Designing a minibinder against a STAS/SEC14 domain-containing protein

Target sequence: MLTIIPDLPDHIFGVRASGEVTKDDLQQVLLPGLEKQSEQYKEIYYLLVLETDVQNFTAGAWIQDLIAGIKHLTEWKKIAIVTDQQAVEKFTDIFSYISPGEAKGYKLSELPIAIGWLSHKA

Starting binder sequence: SEEAERIIPDFIDESIEELEEIAEDLLELEEALIEEGVEEKERAKFIKNIMLLLRNYFSLKYEKALKRKREVEAQQ

Structure prediction before any mutation:
Amino acid sequence: MLTIIPDLPDHIFGVRASGEVTKDDLQQVLLPGLEKQSEQYKEIYYLLVLETDVQNFTAGAWIQDLIAGIKHLTEWKKIAIVTDQQAVEKFTDIFSYISPGEAKGYKLSELPIAIGWLSHKA
Amino acid sequence: SEEAERIIPDFIDESIEELEEIAEDLLELEEALIEEGVEEKERAKFIKNIMLLLRNYFSLKYEKALKRKREVEAQQ
């Protein structure tokens, strides 16, 4: 399930991933949210809070994630992946898009730091 | 130039079309793995590895598109 994180600075789009993450979650929550940021700012500051194992992402979810990455290829500015899973760098690599934007991993206890970093426009 | 400004948008459009075709084959592959009795954890690992290969493939193509754009701009 993907849920939108409220009360972020307007330029930041954030989602929380919990339980099973499906193709429909990406199509109904992630892709529309990224499209809105693209339309309004032409730059994407993205926060992903992983409260679930990435093995709970379906094949359809992984495909939609890569489509989203390519669709907004020139617009990614900062990507923060927040998770307590081991090898945070490995999860950052999984959700890094092929864009020249910056991507950083954080622990769940570091969520305020991740938001602070995203708040500074590049 | 108009030619240079179209290179990246064209790359994006072509890459999305290619990926949508690949996606149909990947979903069929996952169905076949289910029928063979492959466990969900192993299917997820296999799909993740394919997605990483595809990211690398599109990244290399993007680098080539950027090089072509710079070459066209240098001709202006």

All structures and binding outcomes here are predictions drawn from computed models of the interface, not measurements.

1. The first mutant combines I12M in binder helix 1 with Y62F in helix 2. Both original residues touch target L73, and I12 also meets target I70. The pair is expected to reduce affinity relative to the starting design, which remains the current lead. No reliable binding pose emerges; the branched shape of I12, the hydroxyl of Y62, or both may matter.

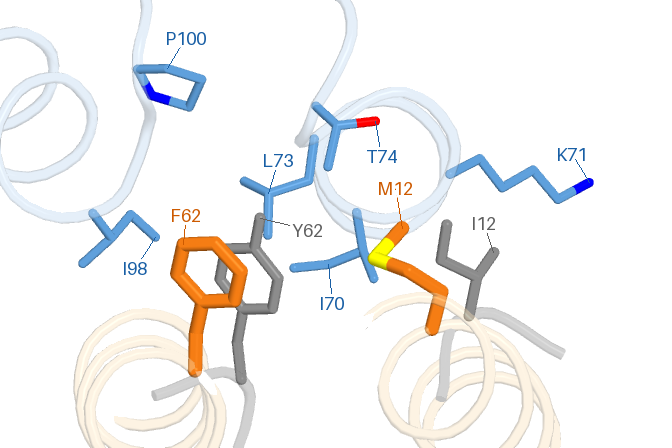
I12M and Y62F near target I70, L73 and I98, with old side chains in gray, new ones in orange and target residues in blue. The close-ups each come from a single predicted structure, whose polar contacts are dashed; a bond that most other predictions lack is treated as absent in the text.

2. M51R and R55D alter helix 2, where M51 rests against target W62, I63 and L66, and R55 forms a salt bridge with target D65. Predicted affinity falls. The placement is uncertain, but one mutation puts charge against a hydrophobic patch and the other may repel D65.

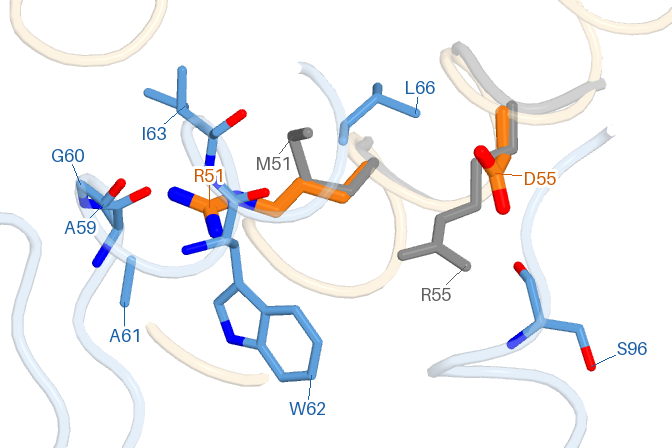
M51R and R55D overlaid on the lead's pose, near target W62, I63 and L66.

3. L19I changes a helix 1 leucine that contacts target L66 and I67. It is expected to enhance affinity and becomes the current lead. I19 keeps both partners, while binder E30 and S59 gain hydrogen bonds to the backbone of target A59 and Y97, respectively. Moving the side-chain branch may subtly reseat the helices.

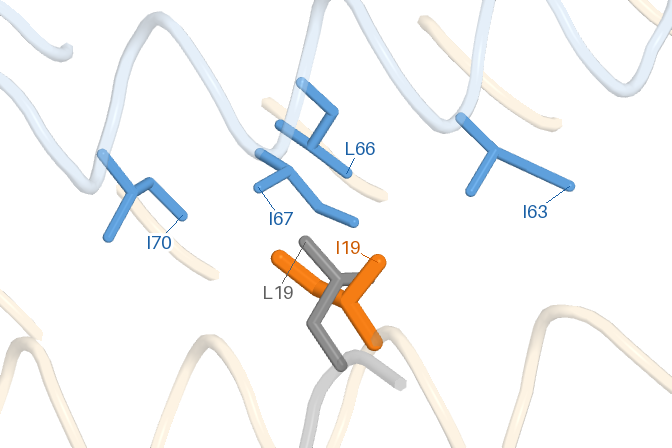
L19I beside target I63, L66, I67 and I70.

4. M51G removes a side chain lying against target W62 and L66. A reduction in affinity is expected. Glycine only grazes W62, and binder E30 loses its hydrogen bond. Despite some new contacts elsewhere, the mutation probably leaves a hydrophobic gap and may loosen helix 2.

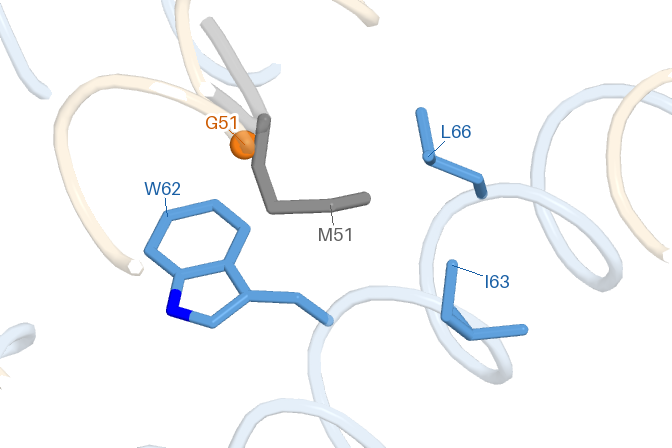
M51G beside target W62, I63 and L66.

5. E14A replaces a helix 1 glutamate that has no consistent target contact. It is expected to reduce affinity sharply. No dependable pose is found, and the contacts do not explain the loss.

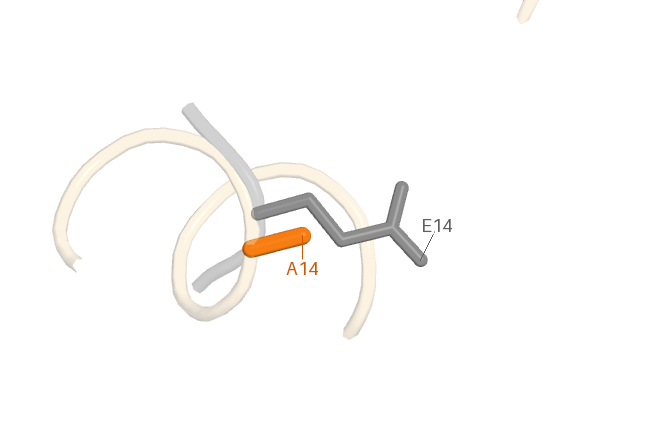
E14A, with no target residue near enough to draw.

6. I19L restores leucine beside target L66 and I67, while R55V replaces the arginine that pairs with target D65 and touches L66, I94 and I98. Predicted affinity drops steeply, with no convincing pose. The drop exceeds that expected from the reversion alone, suggesting that valine lacks the reach and polar tip needed at position 55.

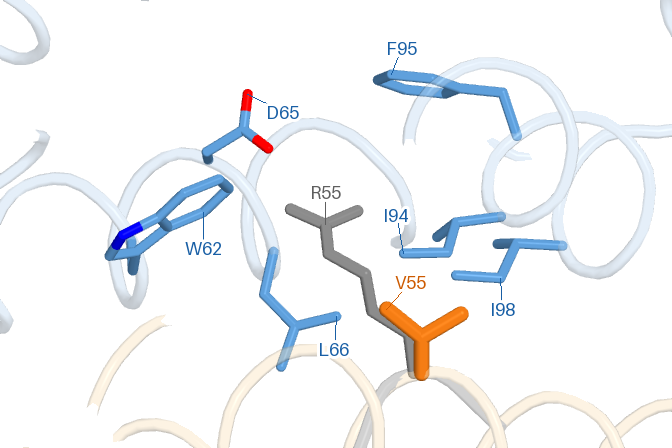
R55V overlaid on the lead's pose, near target D65, L66, I94 and I98.

7. I16K changes a helix 1 residue that leans on target K71. A large reduction in affinity is expected. The complex cannot be modelled confidently, but replacing nonpolar packing with a positive charge beside K71 plausibly causes repulsion.

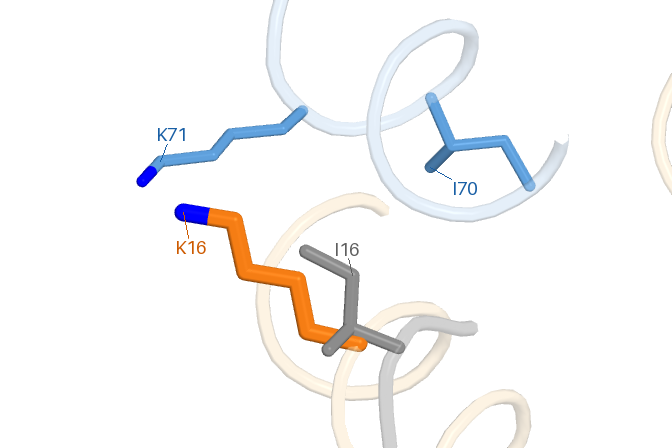
I16K overlaid on the lead's pose, near target I70 and K71.

8. I19W and M51E alter both helices: I19 touches target L66 and I67, and M51 touches target W62 and L66. Together they are expected to reduce affinity greatly. The binder adopts a different pose in which neither new residue holds a contact. Excess bulk, charge on a hydrophobic surface, or both could be responsible.

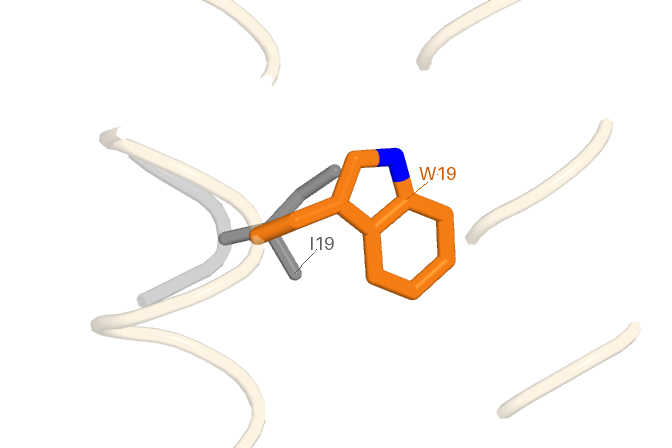
I19W with the lead overlaid on the mutant's pose and no target residue near enough to draw.

9. I16V trims one carbon from the side chain against target K71. Affinity is expected to decrease. V16 only brushes target I67, I70 and K71, and binder S59 loses its hydrogen bond to target Y97. Valine seems too short to pack firmly here.

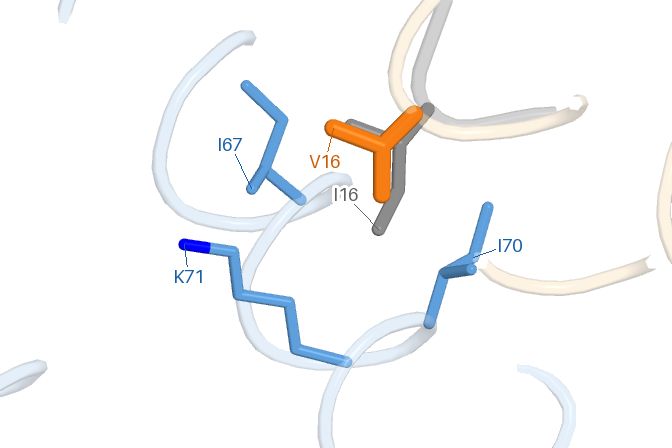
I16V beside target I67, I70 and K71.

10. I19V shortens the residue on target L66 and I67, and R55A removes the partner of target D65. The prediction is a much reduced affinity. No trustworthy pose results; lost packing and the missing salt bridge are both plausible causes.

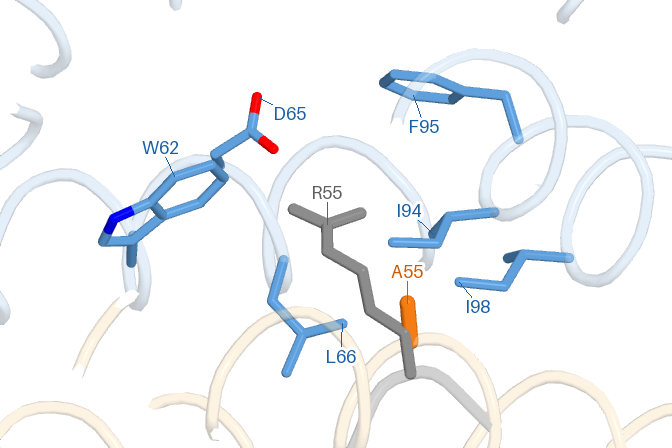
R55A overlaid on the lead's pose, near target D65, L66, I94 and I98.

11. I12W, at the contact with target I70 and L73, accompanies I19L, beside target L66 and I67. This mutant is expected to reduce affinity severely, and its placement is unresolved. Because the reversion alone costs less, tryptophan is probably too bulky for position 12.

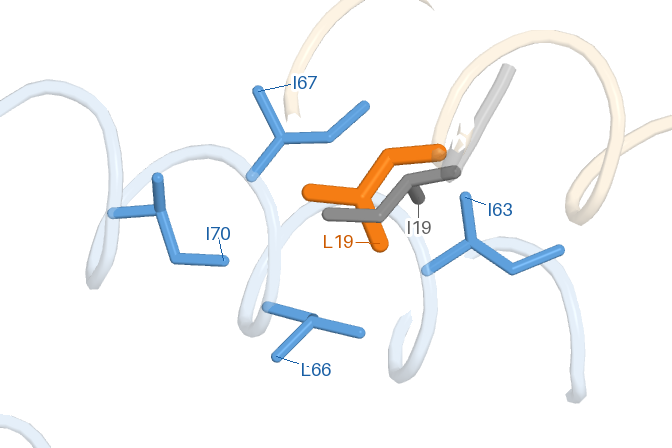
I19L overlaid on the lead's pose, near target L66, I67 and I70.

12. I19L, again beside target L66 and I67, is paired with K48F in helix 2, where the lysine touches target W62. The combination is expected to enhance affinity greatly and becomes the current lead. L19 keeps the same partners, while F48 nestles among target V54, W62, K90, F91 and I94. Binder R55 gains a hydrogen bond to the backbone of target D93, though binder E30 loses its bond to target A59. Since this mutant differs from the start only by K48F, the phenylalanine earns the credit, probably for filling a largely hydrophobic, aromatic pocket.

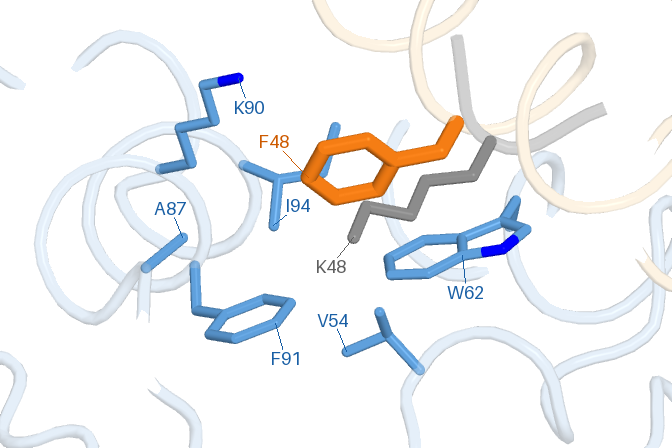
K48F among target V54, W62, K90, F91 and I94.

13. L54F enlarges a helix 2 residue in only light contact with target L66. It is expected to reduce affinity. The ring engages L66 no better, and contacts of binder I16 with target I70 and binder I47 with target W62 disappear. The added bulk may disturb the fit of the helices.

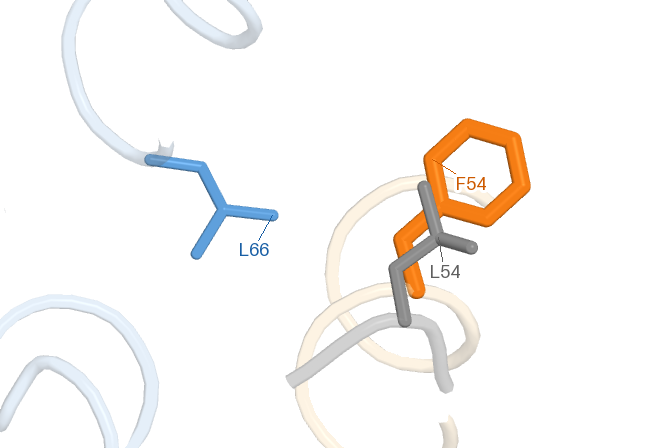
L54F beside target L66.

14. R55L replaces an arginine that now hydrogen bonds to target S96 and the backbone of D93. Expected affinity is far lower. Leucine finds target L66, F91 and I94 but cannot make those bonds, and binder I12, I16 and L27 lose contacts. Nonpolar packing apparently cannot substitute for arginine's polar interactions.

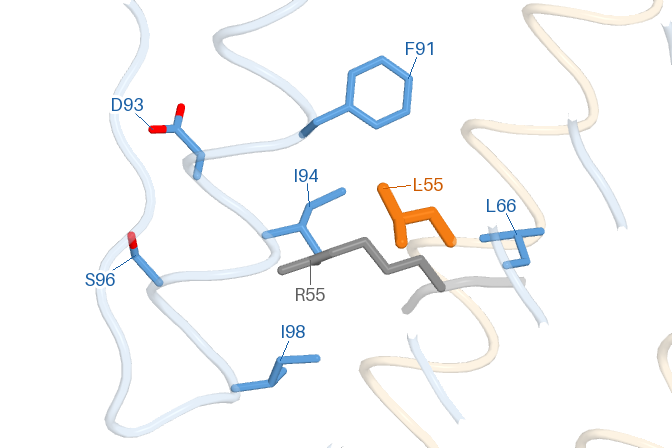
R55L near target L66, F91, D93, I94 and S96.

15. L19M and L27P both lie in helix 1, where L19 meets target L66 and I67, and L27 meets target A59 and I63. They are expected to reduce affinity substantially, and the model settles on no reliable pose. Proline likely disrupts the helix, although a cost from methionine cannot be excluded.

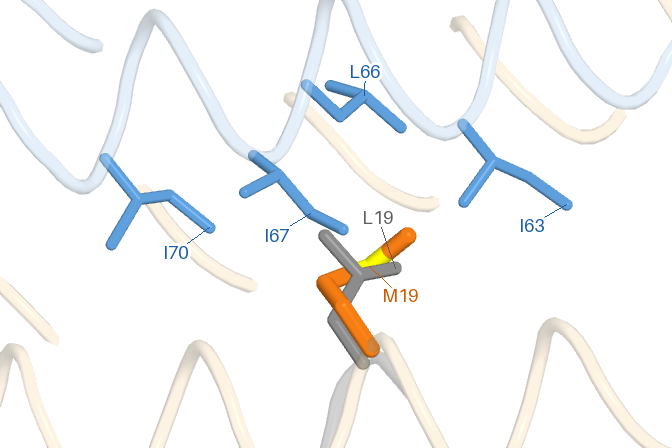
L19M near target I63, L66, I67 and I70.

16. E30K reverses a helix 1 charge that skims target A59, and F48Y adds a hydroxyl to the ring held by target W62, F91 and their neighbours. A steep loss of affinity is predicted. With the pose uncertain, the cause could be a hydroxyl buried in the pocket, the charge reversal, or both.

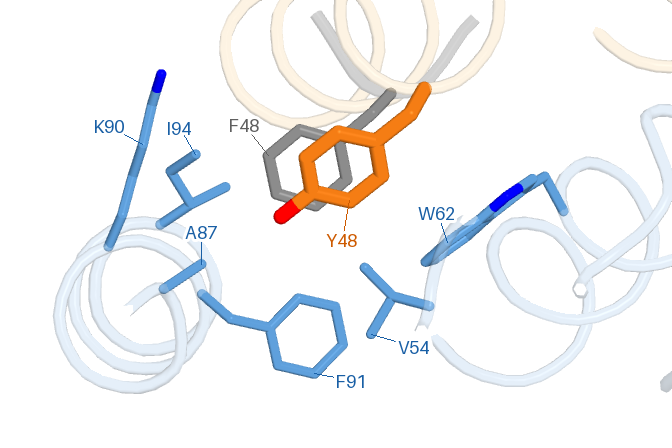
F48Y near target V54, W62, K90, F91 and I94.

17. A23G and L27E change helix 1 residues that both touch target I63, with L27 also reaching target A59. The pair is expected to enhance affinity and becomes the current lead. G23 scarcely meets I63, but E27 forms a salt bridge with target K23 and lies against target G60. Binder E30 also regains its hydrogen bond to the A59 backbone. The new charge pair is a plausible reason, though neither mutation is tested alone.

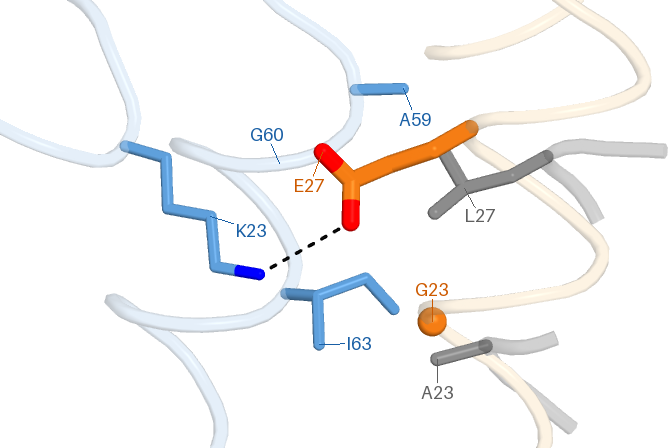
A23G and L27E near target K23, A59, G60 and I63.

The best design overall is mutant 17, which carries A23G, L27E and K48F and is expected to have far higher affinity than the start.

Final binder sequence: SEEAERIIPDFIDESIEELEEIGEDLEELEEALIEEGVEEKERAKFIFNIMLLLRNYFSLKYEKALKRKREVEAQQ

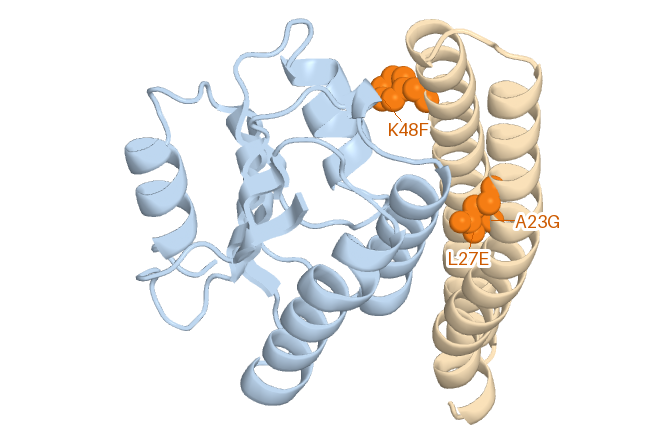
The final complex, with the target in pale blue, the binder in pale orange and side chains that differ from the start as orange spheres.

The predictions favor a binder that covers the target's hydrophobic stretch from W62 to L73 with closely fitting nonpolar side chains. On binder helix 1, that means isoleucine at 12 and 16 and leucine or isoleucine at 19; isoleucine does better there in the starting design but is untested alongside F48. On helix 2, M51 covers target W62, I63 and L66, while F58 and Y62 meet target I70 and L73. The clearest predicted gain comes from phenylalanine at binder position 48, in the pocket lined by target W62, F91 and I94.

Around this core, the models favor polar anchors: binder R55 bonding to target S96 and the backbone of D93 and Y97, binder E30 bonding to the backbone of target A59, and binder E27, introduced together with G23, pairing with target K23. They also favor keeping binder E14, for reasons the contacts leave open.

In the binder, the predictions argue against shortening the side chains at 16 or 51, placing lysine at 16, adding bulk at 12 or 54, and making 55 nonpolar. Charge at 51, tryptophan at 19, proline at 27 and tyrosine at 48 also look unfavorable, though each appears only alongside another mutation.